Interviewer: The target is a DUF1048 domain-containing protein from Enterococcus villorum. Its site is mostly helical, with a short loop and a mix of aromatic, aliphatic and charged side chains.

The target sequence is: MMFRKMIEEKKDWHAYMNRVKKLPEDYQMVYKECRKYFFKVLSVETFQMAECLQEILDLFEEGSTNGKAVLDITGKDIAAFCDGLIESQKY

The starting design, a 69-residue minibinder, is: SDRANRRAMRLLRRIERILKRIAATRSRRRKRRLFRKLGRVIDRFVEVAPPSFKPPLIVVRMNIEDLAN

Predicted complex (target, then binder):
Amino acid sequence: MMFRKMIEEKKDWHAYMNRVKKLPEDYQMVYKECRKYFFKVLSVETFQMAECLQEILDLFEEGSTNGKAVLDITGKDIAAFCDGLIESQKY
Amino acid sequence: SDRANRRAMRLLRRIERILKRIAATRSRRRKRRLFRKLGRVIDRFVEVAPPSFKPPLIVVRMNIEDLAN
């Protein structure tokens, strides 16, 4: 069985993924690690995960445009970075 | 709209629980059954969810892709 209705929502998905795919490769790798971390810790909080990922996408686009290394934005402890974003959402 | 929001939230919670079961199972056969169940719940969720649930749907799709890997 296919995810038929999710497939029909392609416009929003493609717009979002285009932004991610435009990031440098090292940024994309860290973005994926953040996504996996949020899934682990925010299991029933997909609204909060969506807010956190949107914030990360904004930060990464700005950082890459300014020539920063991705770890200059997140620090070496990616989990701590993600925890800080979660805390700032106050949920 | 409150009723639609509550129904969408219940379906979203069910989607999240199924995703967690998929992540925890080692059996390929059980995982395939859970993905089929997930598809049915997602279809219903998309049918009833107000537009404010579009960002969670993107997240669900990302999680599915990570778990199907």
């Amino acid at each position: 069985m296919m995810f038929r209705k999710m497939i029909e929502e392609k416009k929003d998905w493609h717009a979002y993924m285009n932004r991610v795919k435009k990031l440098p490769e090292d940024y994309q790798m860290v973005y994926k690690e953040c996504r996996k971390y949020f899934f682990k810790v925010l299991s029933v909080e997909t609204f909060q995960m969506a807010e956190c990922l949107q914030e990360i996408l904004d930060l990464f686009e700005e950082g890459s445009t300014n020539g920063k290394a991705v770890l200059d934005i997140t620090g070496k402890d990616i989990a701590a970075f993600c925890d800080g974003l979660i805390e700032s959402q106050k949920y | 709209s409150d009723r639609a929001n509550r129904r969408a939230m219940r379906l979203l919670r069910r989607i999240e629980r199924i995703l967690k079961r998929i992540a925890a199972t080692r059996s390929r056969r059980r995982k395939r059954r859970l993905f089929r169940k997930l598809g049915r719940v997602i279809d219903r969720f998309v049918e009833v969810a107000p537009p404010s649930f579009k960002p969670p749907l993107i997240v669900v799709r990302m999680n599915i892709e990570d778990l199907a890997n």

How do they meet?

Designer: Binder helix 1 lies against target Phe39, Val44, Thr46 and Phe47, helix 2 meets the target's N-terminal end, and helix 3 spans the site. Every structure and binding change here is a computed prediction rather than an observation.

Interviewer: What happens with E16Q and M62Q together?

Designer: Binder Glu16 touches target Val44 and hydrogen-bonds to Thr46, including its backbone, while binder Met62 rests on target Trp13, Tyr16 and Arg35. The pair is predicted to be strongly deleterious. No reliable bound arrangement emerges. Losing either the charge or the hydrophobic packing could be responsible.

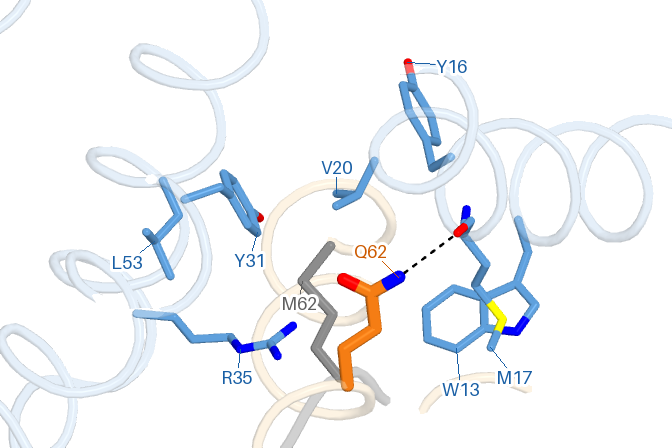
M62Q near target Trp13, Tyr16 and Arg35, with the old side chain gray, the new one orange and target residues blue. The close-ups each come from a single predicted structure, whose polar contacts are dashed; only those that persist from model to model count as bonds in the text.

Interviewer: And S52I?

Designer: Ser52, in binder helix 3, only grazes target Phe47. This candidate is expected to be a much weaker binder. Its placement is uncertain, and that faint contact doesn't explain why.

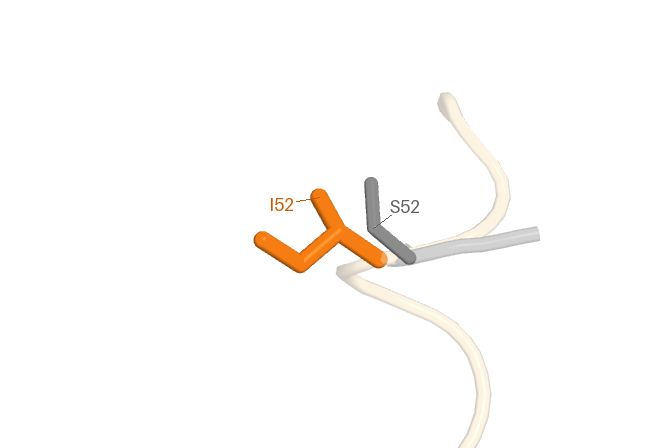
S52I, with no target residue close enough to draw.

Interviewer: How about E47V with E65K?

Designer: Binder Glu47 lies against target Lys5, and binder Glu65 against target Trp13. Together the edits are predicted to be highly deleterious, leaving no dependable pose. Both make an already basic binder more positive, which may suit the target's nearby lysines poorly.

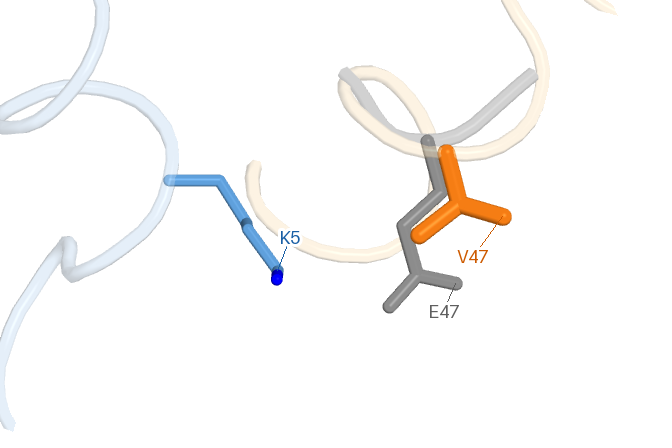
E47V beside target Lys5, with the candidate laid onto the earlier design's pose.

Interviewer: What about D43P with R61W?

Designer: Asp43, in binder helix 2, hydrogen-bonds to the backbone of target Lys5. Arg61, in helix 3, contacts target Met6 and Trp13. The combination is predicted to be beneficial and becomes the incumbent, the design that further edits build on. Pro43 makes no persistent contact, while Trp61 meets target Lys10 and Trp13. Binder Leu19 and Lys20 gain target Val44, and helix 2 releases target Phe3. Aromatic packing may help, but neither edit can take the credit alone.

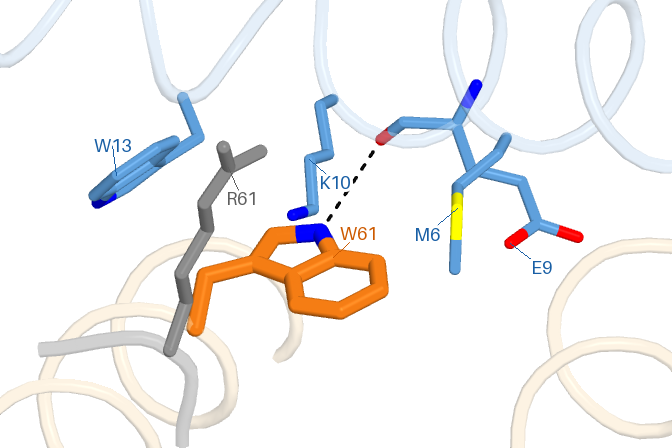
R61W among target Met6, Glu9, Lys10 and Trp13.

Interviewer: What do K54N and W61F do?

Designer: Binder Lys54 forms a salt bridge with target Asp12, and binder Trp61 touches target Lys10 and Trp13. A much weaker binder than the incumbent is expected. Asn54 offers Asp12 only a hydrogen bond, and Phe61 keeps only Trp13. The lost charge pair, the reduced packing or both could account for it.

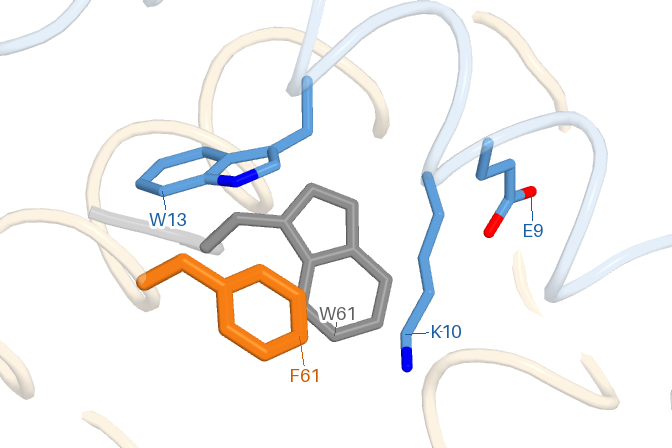
W61F beside target Glu9, Lys10 and Trp13.

Interviewer: And I42K?

Designer: Ile42, in binder helix 2, has no lasting target contact in the incumbent. The edit is predicted to be severely deleterious. No convincing complex forms, perhaps because a charge here disturbs the binder's own hydrophobic packing.

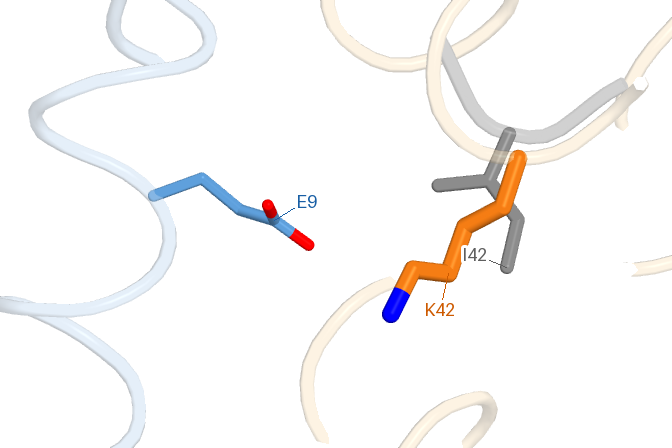
I42K near target Glu9.

Interviewer: What does L12I do?

Designer: Leu12, in binder helix 1, sits against target Phe47. The candidate is expected to be a weaker binder. Ile12 merely brushes target Thr46 and Phe47, suggesting that branching nearer the backbone fits the ring less well.

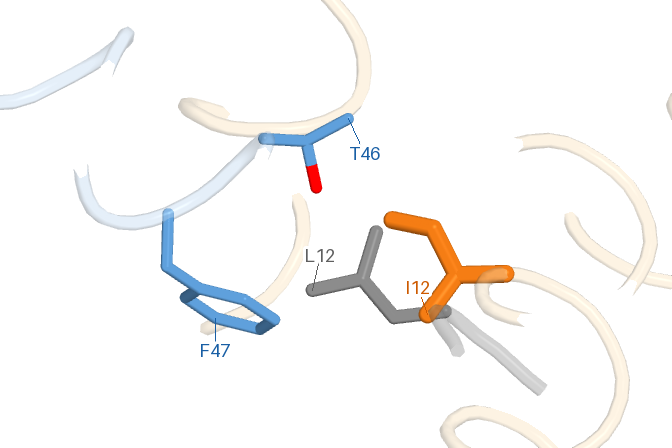
L12I beside target Thr46 and Phe47.

Interviewer: How does V60D fare?

Designer: Val60, in binder helix 3, lightly touches target Thr46. Aspartate there is predicted to be strongly deleterious. The binder has no well-defined placement, possibly because aspartate is costly to bury and supports helices poorly.

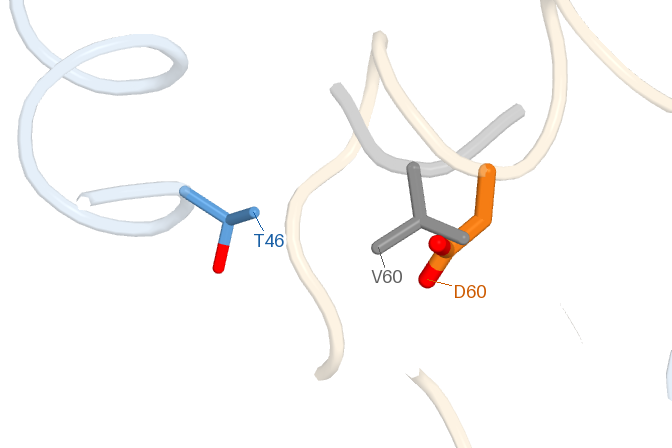
V60D near target Thr46.

Interviewer: And V46A?

Designer: Val46, in binder helix 2, now leans on target Glu9. Trimming it is predicted to be deleterious. Ala46 still reaches Glu9, and binder Pro43 gains target Met6, so the contacts offer no clear explanation.

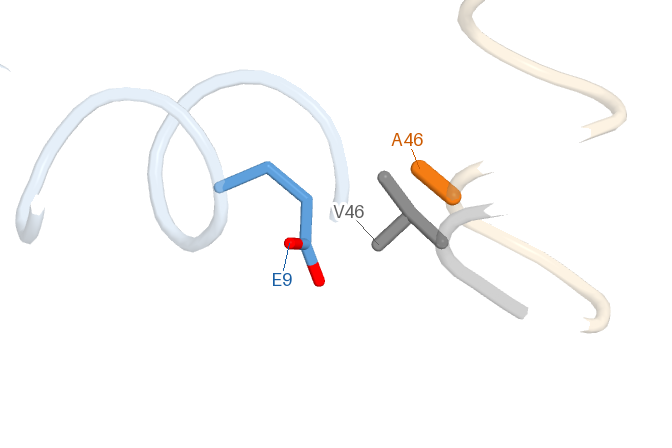
V46A beside target Glu9.

Interviewer: What about E16F with W61Y?

Designer: Binder Glu16 holds its hydrogen bonds to target Thr46, and binder Trp61 covers target Lys10 and Trp13. The result is expected to be a weaker binder. Phe16 contacts target Phe39, Thr46 and Met49 without those bonds, while Tyr61 retains only Trp13. Helix 1 also shifts contacts from target Val44 to Phe39. Either edit might carry the cost.

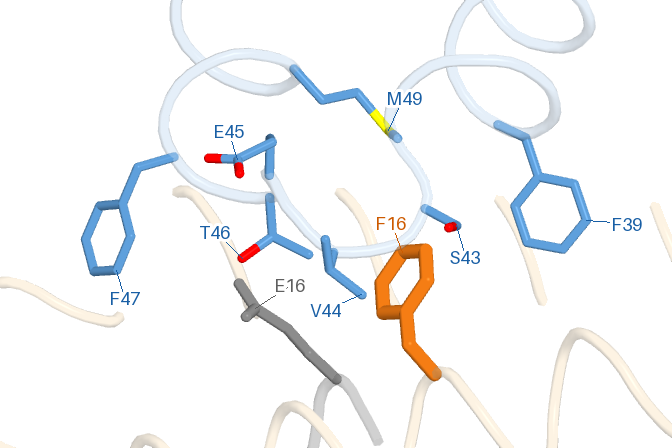
E16F, from the paired edit, among target Phe39, Val44, Thr46 and Met49.

Interviewer: And E16F alone?

Designer: It replaces the same glutamate, at target Val44 and Thr46, and is also predicted to be deleterious. Phe16 spreads over target Phe39, Val44, Thr46 and Met49, but binder Leu12 loses target Phe47, and binder Leu19 and Lys20 again trade Val44 for Phe39. The extra packing apparently cannot replace hydrogen bonds that position helix 1. The effect of W61Y remains unresolved.

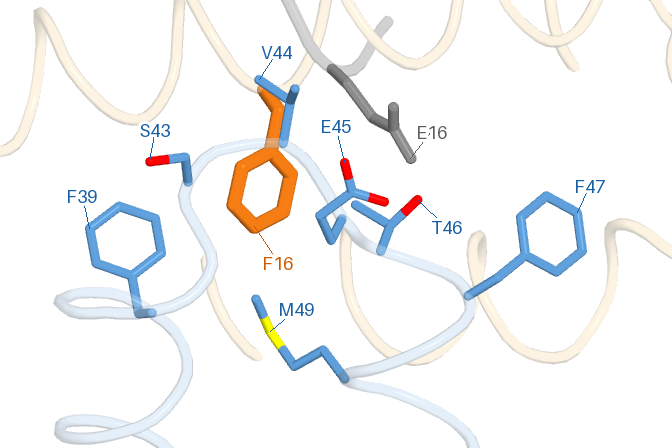
E16F alone among target Phe39, Val44, Thr46 and Met49.

Interviewer: What happens with F53D and I58K?

Designer: In binder helix 3, Phe53 meets target Phe47, and Ile58 nestles against target Asp12, Trp13 and Tyr16. This candidate is expected to be a far weaker binder. Asp53 still touches Phe47 and Lys58 keeps Trp13 and Tyr16, but binder Lys54 loses its salt bridge, and binder Leu19 and Lys20 leave target Val44. Charges probably suit these aromatic surfaces poorly, though the two effects can't be separated.

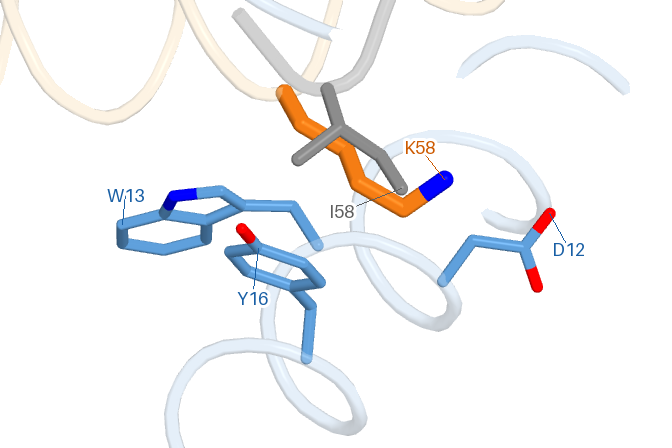
I58K beside target Asp12, Trp13 and Tyr16.

Interviewer: How about N63L?

Designer: Asn63, in binder helix 3, rests on target Phe39. Leucine is predicted to be beneficial, and it joins D43P and R61W in the incumbent. Leu63 reaches both Phe39 and target Met49, although binder Leu67 loses Phe39. A nonpolar side chain likely matches this greasy patch better than an amide, which must shed water to enter it.

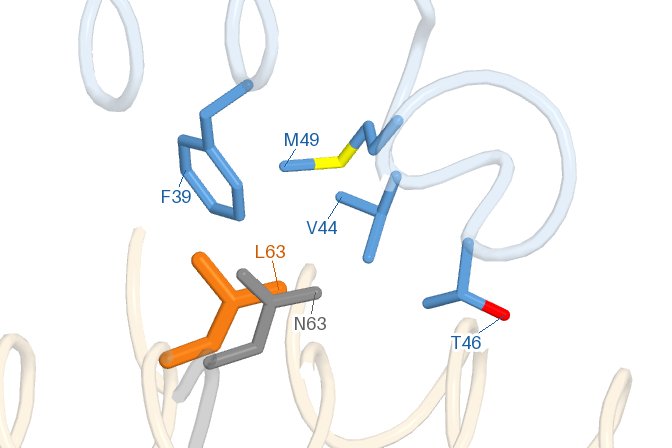
N63L among target Phe39, Val44, Thr46 and Met49.

Interviewer: What does W61F do in this incumbent?

Designer: Binder Trp61 now contacts target Met6, Lys10 and Trp13. The candidate is expected to be a stronger binder and becomes the incumbent. Phe61 keeps those partners and adds target Glu9, while binder Glu65 gains target Trp13 and binder Leu67 regains target Phe39. The smaller ring may let helix 3 settle better. That casts suspicion on K54N in the earlier pairing, although that candidate also lacks Leu63.

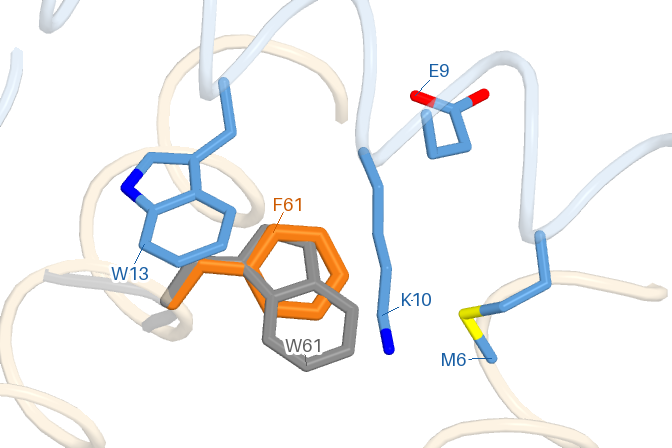
W61F among target Met6, Glu9, Lys10 and Trp13.

Interviewer: And P56L?

Designer: Pro56, in binder helix 3, lies against target Thr46 and Phe47. The edit is predicted to be neutral, so the incumbent stays. Leu56 keeps only Phe47. Binder Met9 and Leu12 move from that ring to target Glu45, with Leu12 also reaching target Val44, and binder Glu16 loses its bond to the Thr46 backbone. The gains and losses may roughly cancel.

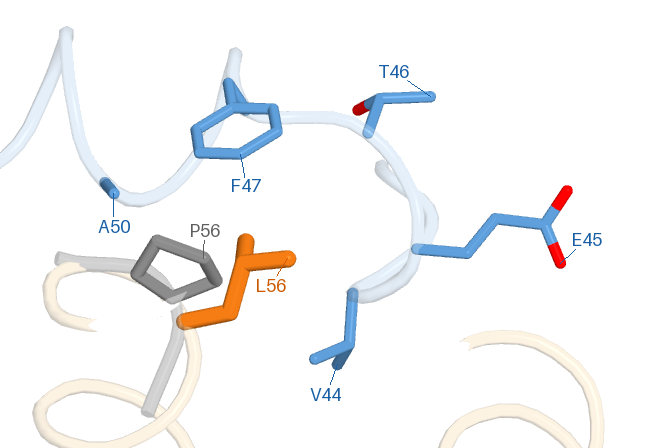
P56L near target Glu45, Thr46 and Phe47.

Interviewer: What about L63F?

Designer: Binder Leu63 contacts target Phe39 and Met49. Phenylalanine is predicted to be deleterious, so leucine stays. Phe63 keeps both partners and adds target Val44 and Thr46. Since leucine also outperforms asparagine, the patch seems to favor a moderately sized hydrophobic group, and a rigid ring may crowd it.

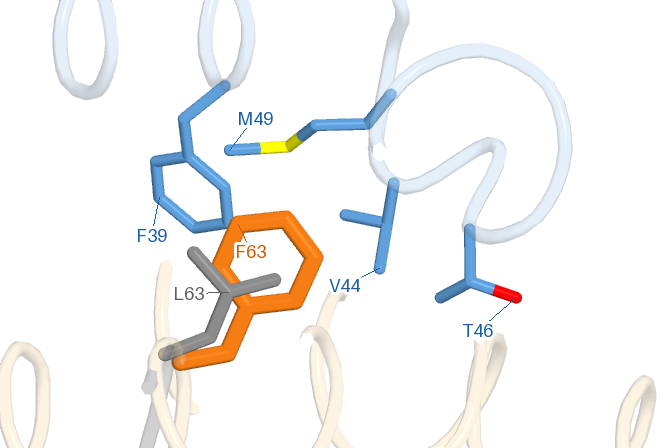
L63F among target Phe39, Val44, Thr46 and Met49.

Interviewer: Which design comes out best overall?

Designer: The one carrying D43P, R61F (by way of tryptophan) and N63L. It is expected to be a much stronger binder than the starting design, and its interface is modelled with confidence.

Its sequence is: SDRANRRAMRLLRRIERILKRIAATRSRRRKRRLFRKLGRVIPRFVEVAPPSFKPPLIVVFMLIEDLAN

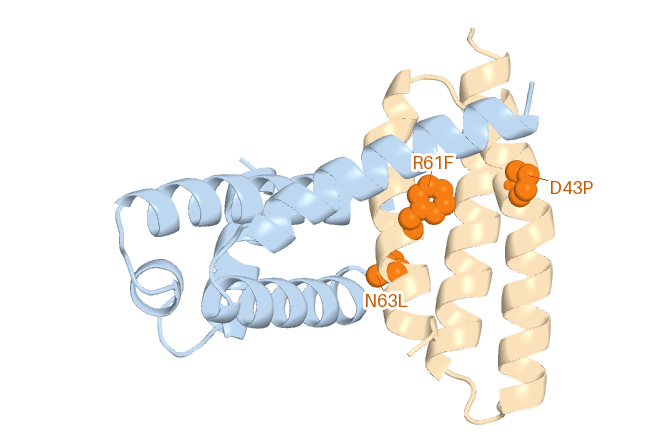
The final complex, with the target pale blue, the binder pale orange and side chains that differ from the start as orange spheres.

Interviewer: So what does this target want from a binder?

Designer: The predictions favor a hydrophobic face on helix 3 with well-fitted side chains: phenylalanine at 61 against target Met6, Glu9, Lys10 and Trp13, and leucine at 63 against target Phe39 and Met49. On helix 1, they favor Glu16 hydrogen-bonding to target Thr46 and Leu12 against target Phe47. On helix 2, valine is preferred to alanine at 46, while Pro43 is carried along without separate evidence. Paired edits suggest, less firmly, keeping binder Lys54 for its salt bridge to target Asp12, and binder Phe53 and Ile58 against the target's aromatic rings.

They disfavor phenylalanine at binder positions 16 and 63, even though it touches more of the target. They also disfavor lysine at 42, isoleucine at 52 and aspartate at 60, so a binder position with little target contact is not necessarily free to change.